Mutating a minibinder against flavodoxin

The target is a flavodoxin from Bacillaceae: MSKILIIYTSMTGNTELMAEAMEAHLNRKNHEVTMKNFEFDPFDIKELMDYDAALVGTYTWDDGEIPYEVEDFYDELDEVDLTGKPCGVFGSADSFYDCYGGAVDLMAMRLFQAGATKQAKRLKVDLEPSDEDIRKCEQMADEICAMLVEKAAS

The starting binder has 87 residues: GESERAKEIDEAVVQVKVLFAAFKQKVEDAKEEIRANKSLSPEEQEEEIAKAVREHFKDFMKKKKAILIRYGFDRADRRRFFAKFRQ

A model of the two together, with the target as the first chain:
């Protein structure tokens, strides 16, 4: 049993669908999952240290920048050391504005800079996630769990 | 009760859909206006469009958040809201 944070923001609910798929999958595997919404739930960056792994969800639209509600989290990562902490970044893009998941890339690079060098393969989805995209969400959760098992064995 | 909660979610969906449509219209209007401004180079036009889009989007998201907070929606309520909003 591991403590896993899923923290996300969603423009139209598409990234939330991804987060919920991961939550449901991890609960079925008897992990302790905490869900936080960047937009609605207060979060102190030091809380990251309370979790064995983190899944970070951010939508991308228009210019590929970090959403405004994620900026404090993004900037404050300088205050923590994520060495040895498995992470994964996921999100939906609104392809009307040709952003192609840039916020996912920015967040993943930021987490890497903060020490999280072991990351699940980034997961970018266009608009509403398909059934295949939902399976990829579950696969990302499994990748995180595998990293946790590997970490415990070393 | 539950009937009243469902009605509140439906009301919030309508309100946010109106805001979203207005946001999209503001973006299209800004693009048209900026692209017609020949005192700006094409590169300057794209920079101004990006800035305007970011500002209108931020405004839309803040108004959406305010609506959901005003109804007192918790996480479960917001899941129901988004499920209907996507329809």
């Amino acid at each position: 049993m591991s403590k896993i944070l899923i923290i996300y923001t969603s423009m139209t609910g598409n990234t939330e669908l991804m987060a919920e798929a991961m939550e449901a999958h991890l609960n079925r595997k008897n992990h302790e999952v905490t869900m936080k919404n960047f937009e609605f739930d207060p979060f102190d960056i030091k809380e990251l240290m309370d979790y064995d792994a983190a899944l970070v969800g951010t939508y991308t639209w228009d210019d590929g920048e970090i959403p405004y509600e994620v900026e404090d989290f993004y900037d404050e990562l300088d205050e923590v050391d994520l060495t040895g902490k498995p992470c994964g970044v996921f999100g939906s893009a609104d392809s009307f504005y040709d952003c192609y998941g840039g916020a996912v890339d920015l967040m993943a690079m930021r987490l890497f800079q903060a020490g999280a060098t072991k990351q699940a393969k980034r997961l970018k989805v266009d608009l509403e996630p398909s059934d295949e995209d939902i399976r990829k969400c579950e696969q990302m959760a499994d990748e995180i769990c595998a990293m946790l098992v590997e970490k415990a064995a070393s | 009760g539950e009937s009243e909660r469902a009605k509140e979610i439906d009301e919030a969906v309508v309100q946010v859909k109106v805001l979203f449509a207005a946001f999209k219209q503001k973006v299209e209007d800004a693009k048209e206006e900026i692209r017609a401004n020949k005192s700006l180079s094409p590169e300057e036009q794209e920079e101004e469009i990006a800035k305007a889009v970011r500002e209108h989007f931020k405004d839309f998201m803040k108004k959406k958040k305010a609506i959901l907070i005003r109804y007192g929606f918790d996480r479960a309520d917001r899941r129901r809201f988004f499920a209907k909003f996507r329809q």

The binder's three helices face a site made largely of target loops. It includes the stretch from S10 to G13, the aromatic residues F40, Y59, W61 and Y68, and many acidic side chains. Every structure and outcome here is a computed estimate, presumably reasonable but never measured. Each variant is compared with the baseline, the best design up to that point.

Binder M61, in helix 2, rests against target M11, Y59 and Y68. Would M61->L be a step backward? Yes, predicted binding worsens greatly. Leucine keeps only Y68, probably because its branched side chain lacks methionine's flexible reach.

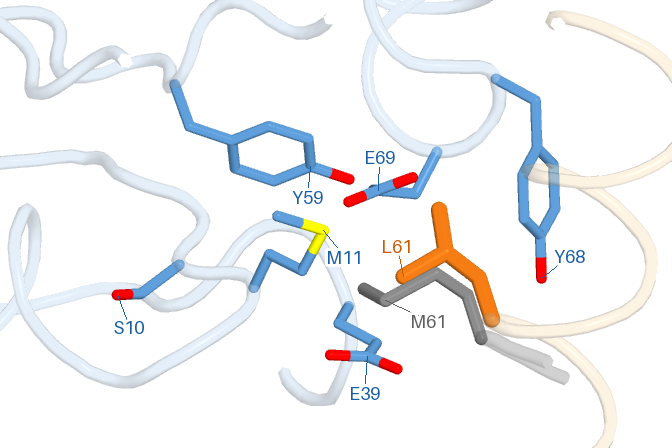
M61->L, with the old side chain gray, the new one orange, and target residues including M11, Y59 and Y68 blue. These views use one predicted model apiece and draw its polar contacts as dashes; the text counts only contacts that most of the models share.

Binder F23, in helix 1, touches target W61, and F85, in helix 3, touches target T12. Would the F23->E/F85->H variant outcompete the baseline? No, it is predicted to lose badly. It finds no reliable placement on the target. Making two hydrophobic contacts polar may be responsible, though their effects cannot be separated.

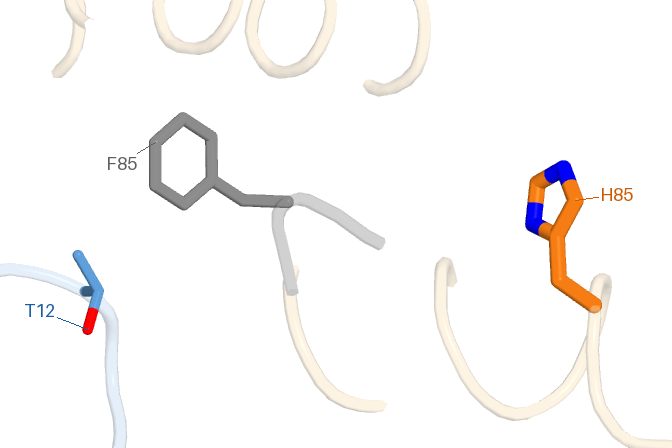
F85->H beside target T12, with the variant laid onto the baseline's pose.

Binder A83, in helix 3, has no lasting contact with the target. Is the binder improved by A83->D? It appears not; predicted binding is about the same. Aspartate finds no partner either, and the contact between binder M61 and target Y59 lapses at no evident cost. The baseline keeps alanine.

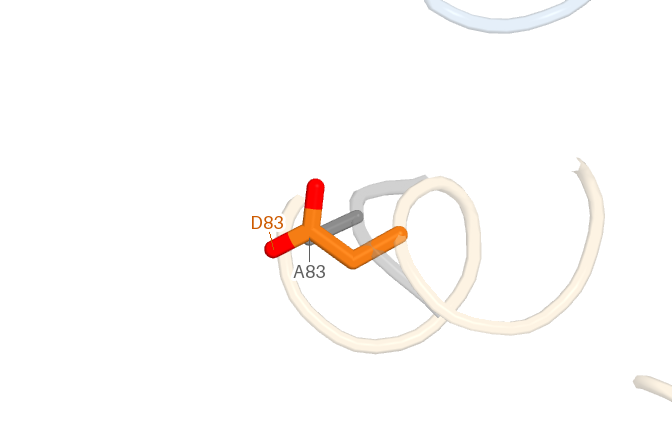
A83->D, with no target residue near enough to draw.

Binder R86, near the end of helix 3, lies against target L17. Where does the R86->V variant land relative to the baseline? Below it, by prediction. Valine touches target T12 instead, and probably offers less than a long, positive side chain on this acidic surface.

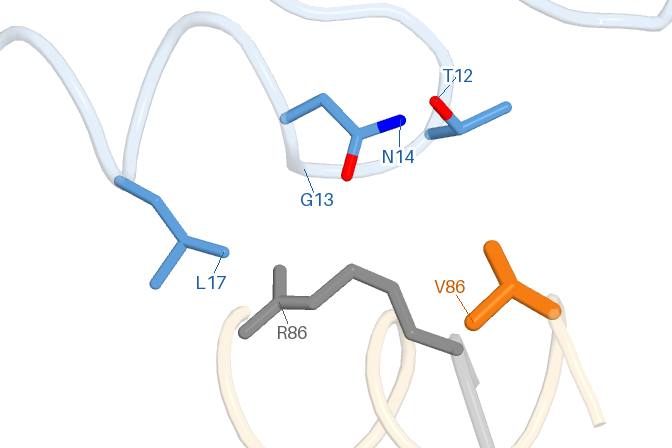
R86->V with target T12, G13, N14 and L17.

Binder F82, in helix 3, covers target M11, T12 and G13. Would F82->Y set the binder back? No, it is a predicted step forward, and becomes the baseline. Tyrosine retains T12 and G13, while binder M61 again loses target Y59. The contacts do not explain the gain, though a hydroxyl may suit the loop's polar backbone.

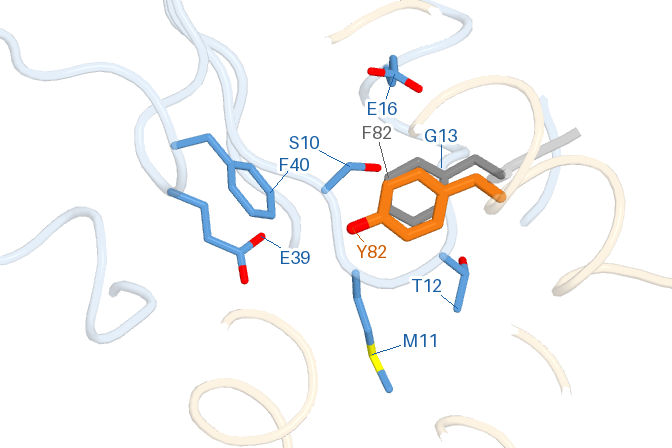
F82->Y beside target S10 to G13, E16, E39 and F40.

Binder K58, in helix 2, leans on target Y68, and R78, in helix 3, on target F40. Would the K58->Y/R78->M variant beat the baseline to the target? No, it is expected to lose by a wide margin. Its bound position is uncertain. Each mutation removes a positive charge, which plausibly matters against so acidic a partner.

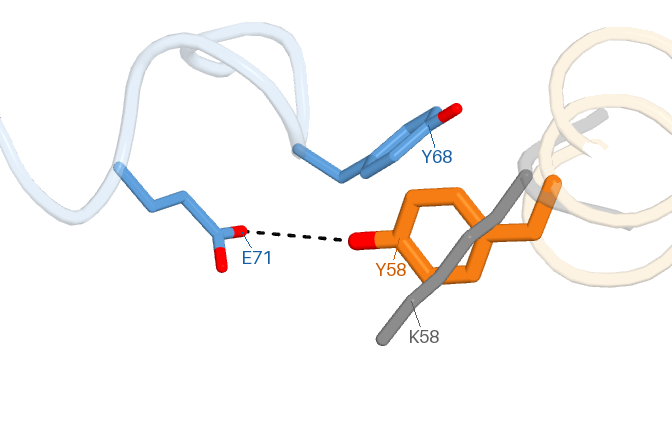
K58->Y with target Y68 and E71.

Binder F85 and R86 now both touch target T12, and R86 hydrogen bonds to its backbone. Is the binder improved by F85->I/R86->A? It appears not; modelled binding is far worse. No dependable complex emerges. The smaller side chains may loosen the end of helix 3 from the loop, but neither can be blamed alone.

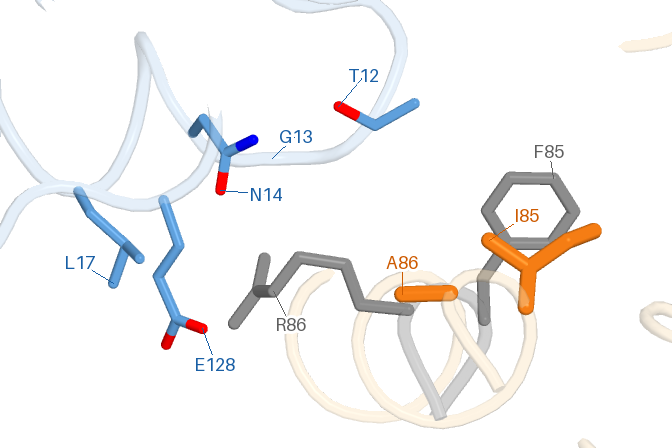
F85->I/R86->A with target T12, G13, N14, L17 and E128.

Binder K64, in helix 2, forms a salt bridge with target E39. Where does the K64->Q variant land? Far below the baseline in the prediction, with no settled way of docking. Glutamine can hydrogen bond but has no charge, so this single mutation suggests that the charge pair is an anchor.

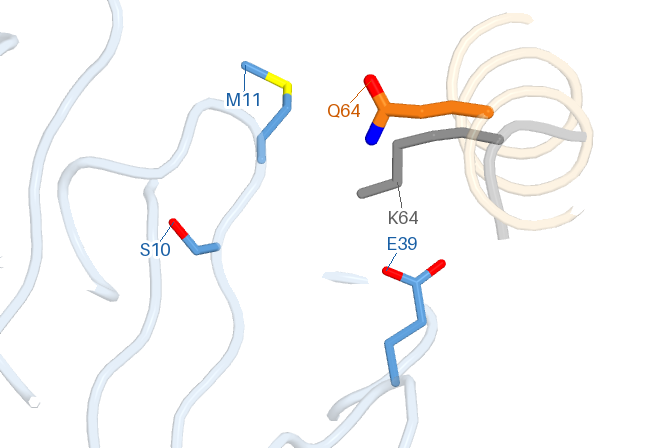
K64->Q with target S10, M11 and E39.

In helix 2, binder R54 touches target E65 and pairs with E71, while binder I69 meets target F40. Would R54->A/I69->N be a step backward? Yes, a large one in predicted binding. The variant cannot be placed with confidence. Losing the salt bridge, the hydrophobic contact or both could account for it.

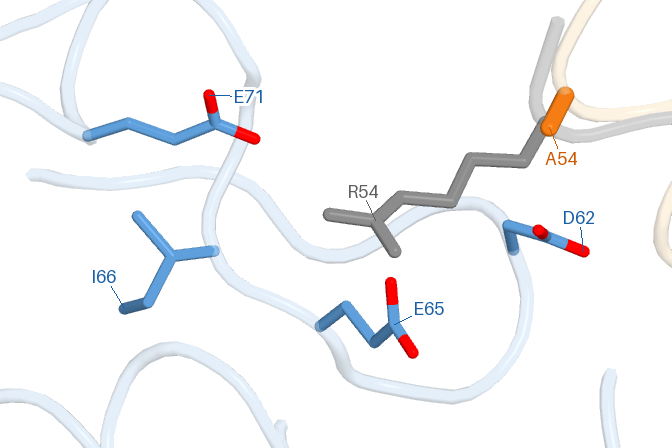
R54->A with target D62, E65, I66 and E71.

Binder Y82 sits over target T12 and G13. Would the Y82->S variant outcompete the baseline? No, it is predicted to lose. Serine only grazes target T12, G13 and E16. Binder R86 gains a hydrogen bond to the G13 backbone, but binder I69 leaves target F40. Covering this loop probably takes the bulk of a ring.

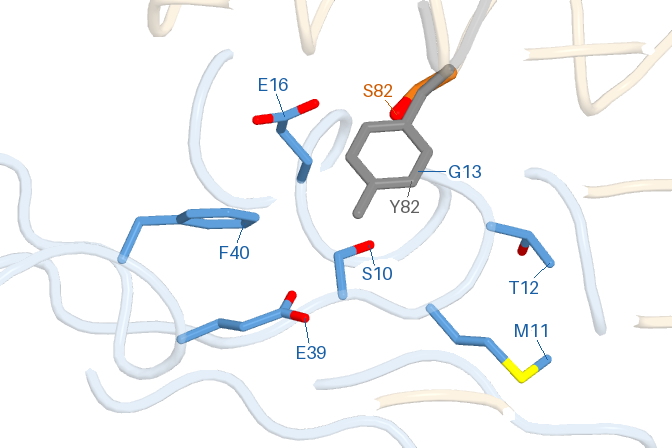
Y82->S among target residues including T12, G13 and E16.

Binder F23 has no steady partner in this baseline, and V53, in helix 2, touches target W61 and D62. Is the binder improved by F23->M/V53->S? The prediction says so, and both mutations join the baseline. Methionine reaches W61, while serine just brushes D62. Binder K64 gains hydrogen bonds to the backbone of target S10 and M11, and binder F20 loses M11. The helices may settle more favorably, though neither mutation can claim sole credit.

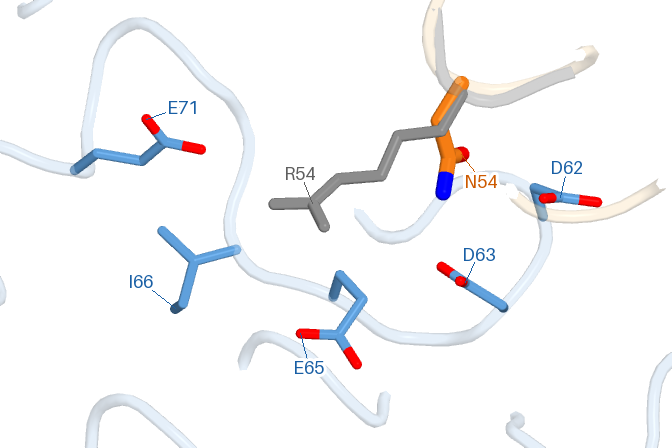
R54->N near target D62, D63, E65, I66 and E71, with the variant laid onto the baseline's pose.

A separate variant precedes that pair and is judged against the earlier baseline, which carries only F82->Y. There binder R54 meets target E65 and E71, and binder R78 lies on target F40. Where does R54->N/R78->K land? Far below that baseline by prediction, with no trustworthy placement. Lysine keeps the charge at 78, so suspicion falls on the lost R54 salt bridge, although no variant isolates it. The baseline from here on is the one with F23->M/V53->S added.

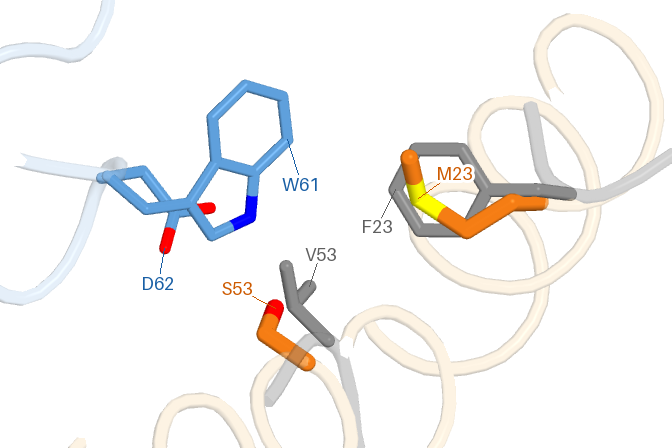
F23->M/V53->S with target W61 and D62.

Binder F57, in helix 2, presses against target M11, Y59 and W61. Would F57->V be a step backward? No, predicted binding improves, and valine enters the baseline. It touches only W61, but binder F20, M61 and Y82 gain contacts with target T12, E39 and E16, respectively. Binder K65 stops packing against E39, and binder R86 lets go of T12. A smaller side chain may allow its neighbors to seat better.

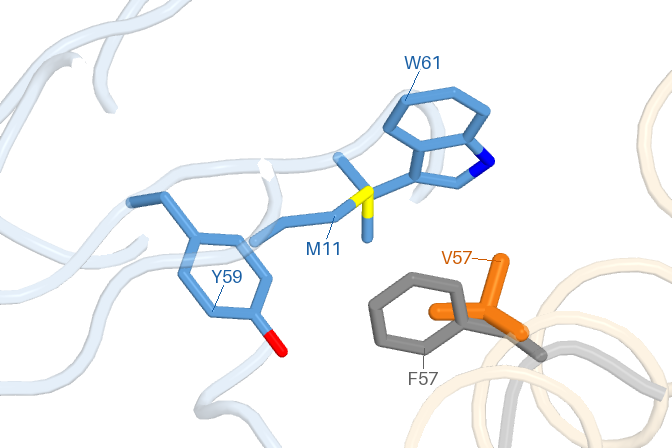
F57->V with target M11, Y59 and W61.

Binder K65, in helix 2, hydrogen bonds to the backbone of target E39 and, like binder R78, touches target F40. Would the K65->H/R78->W variant outcompete the baseline? No, it is expected to fall far behind. Both new rings touch E39 and tryptophan keeps F40, but the hydrogen bond disappears. Binder R75 trades its salt bridge with target E23 for one with D41, among other shifts. Bulkier, largely neutral side chains may displace helix 3 and weaken charge attraction.

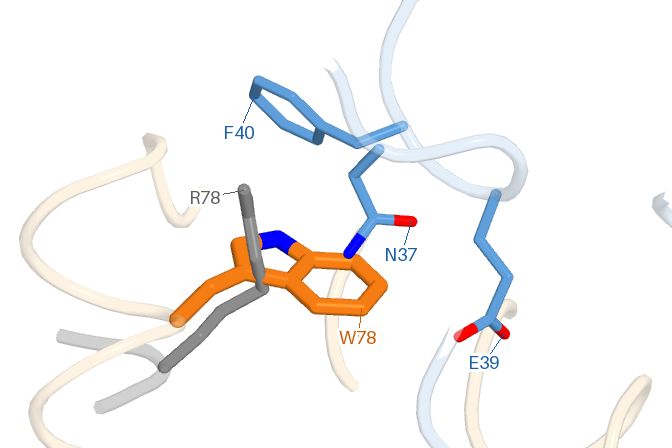
R78->W with target N37, E39 and F40.

Binder M61 now contacts target M11, E39, Y59 and Y68. Is the binder improved by M61->E? It appears not; computed binding worsens. Glutamate packs only against M11 and sits close to target E39 and E69, whose like charges probably repel it.

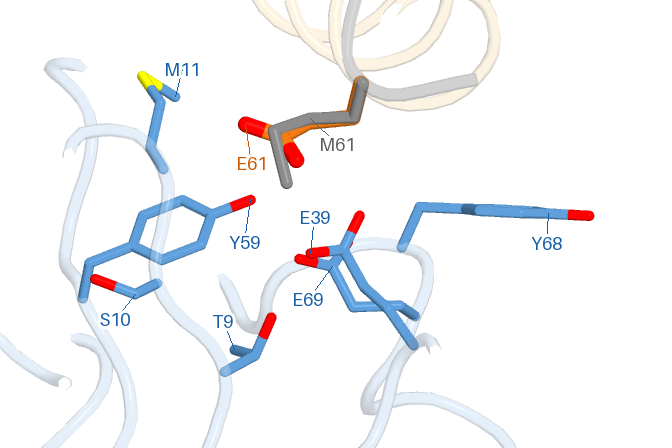
M61->E among target residues including M11, E39, Y59, Y68 and E69.

Binder K62, in helix 2, lies along target Y68. Where does the K62->Q variant land? On par with the baseline in the prediction, so lysine stays. Glutamine makes the same contact, which suggests that charge matters little here.

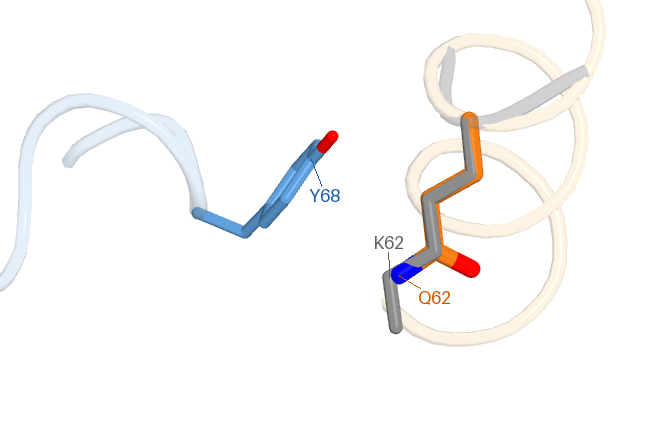
K62->Q beside target Y68.

The best design carries F23->M/V53->S/F57->V/F82->Y and is predicted to bind far better than the start, with a confidently modelled interface: GESERAKEIDEAVVQVKVLFAAMKQKVEDAKEEIRANKSLSPEEQEEEIAKASREHVKDFMKKKKAILIRYGFDRADRRRFYAKFRQ

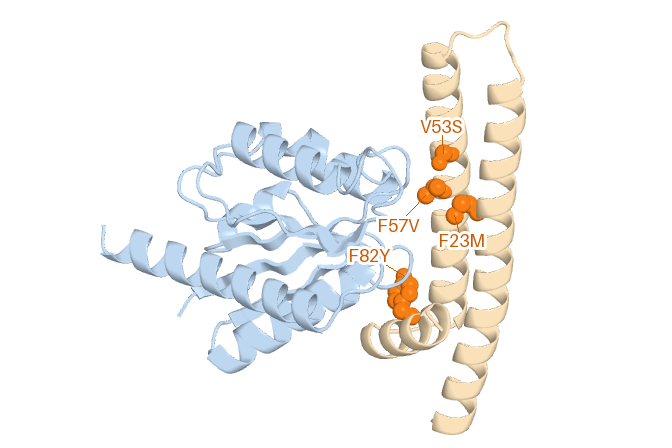
The final complex, with the target pale blue, the binder pale orange, and side chains that differ from the start as orange spheres.

The predictions favor a binder that surrounds a hydrophobic center with well-placed positive charges. The clearest preferences are methionine at binder position 61, spanning target M11, Y59 and Y68, and lysine at 64, paired with target E39. At 82, tyrosine does better than phenylalanine or serine, and in the final model it hydrogen bonds to the backbone of target S10. Arginine beats valine at 86, where it ends up paired with target E128. Beside target W61 and D62, smaller side chains are favored: valine at 57, and methionine at 23 together with serine at 53.

Paired mutations suggest, less firmly, keeping binder R54 near target D63 and E71, binder F85 on target T12, and binder K58 on target Y68, with binder K65, I69 and R78 around target F40. Positions 62 and 83 tolerate the mutations tried. The predictions disfavor an acidic residue at 61, losing the ring at 82, and removing positive charges that pair with the target's acids.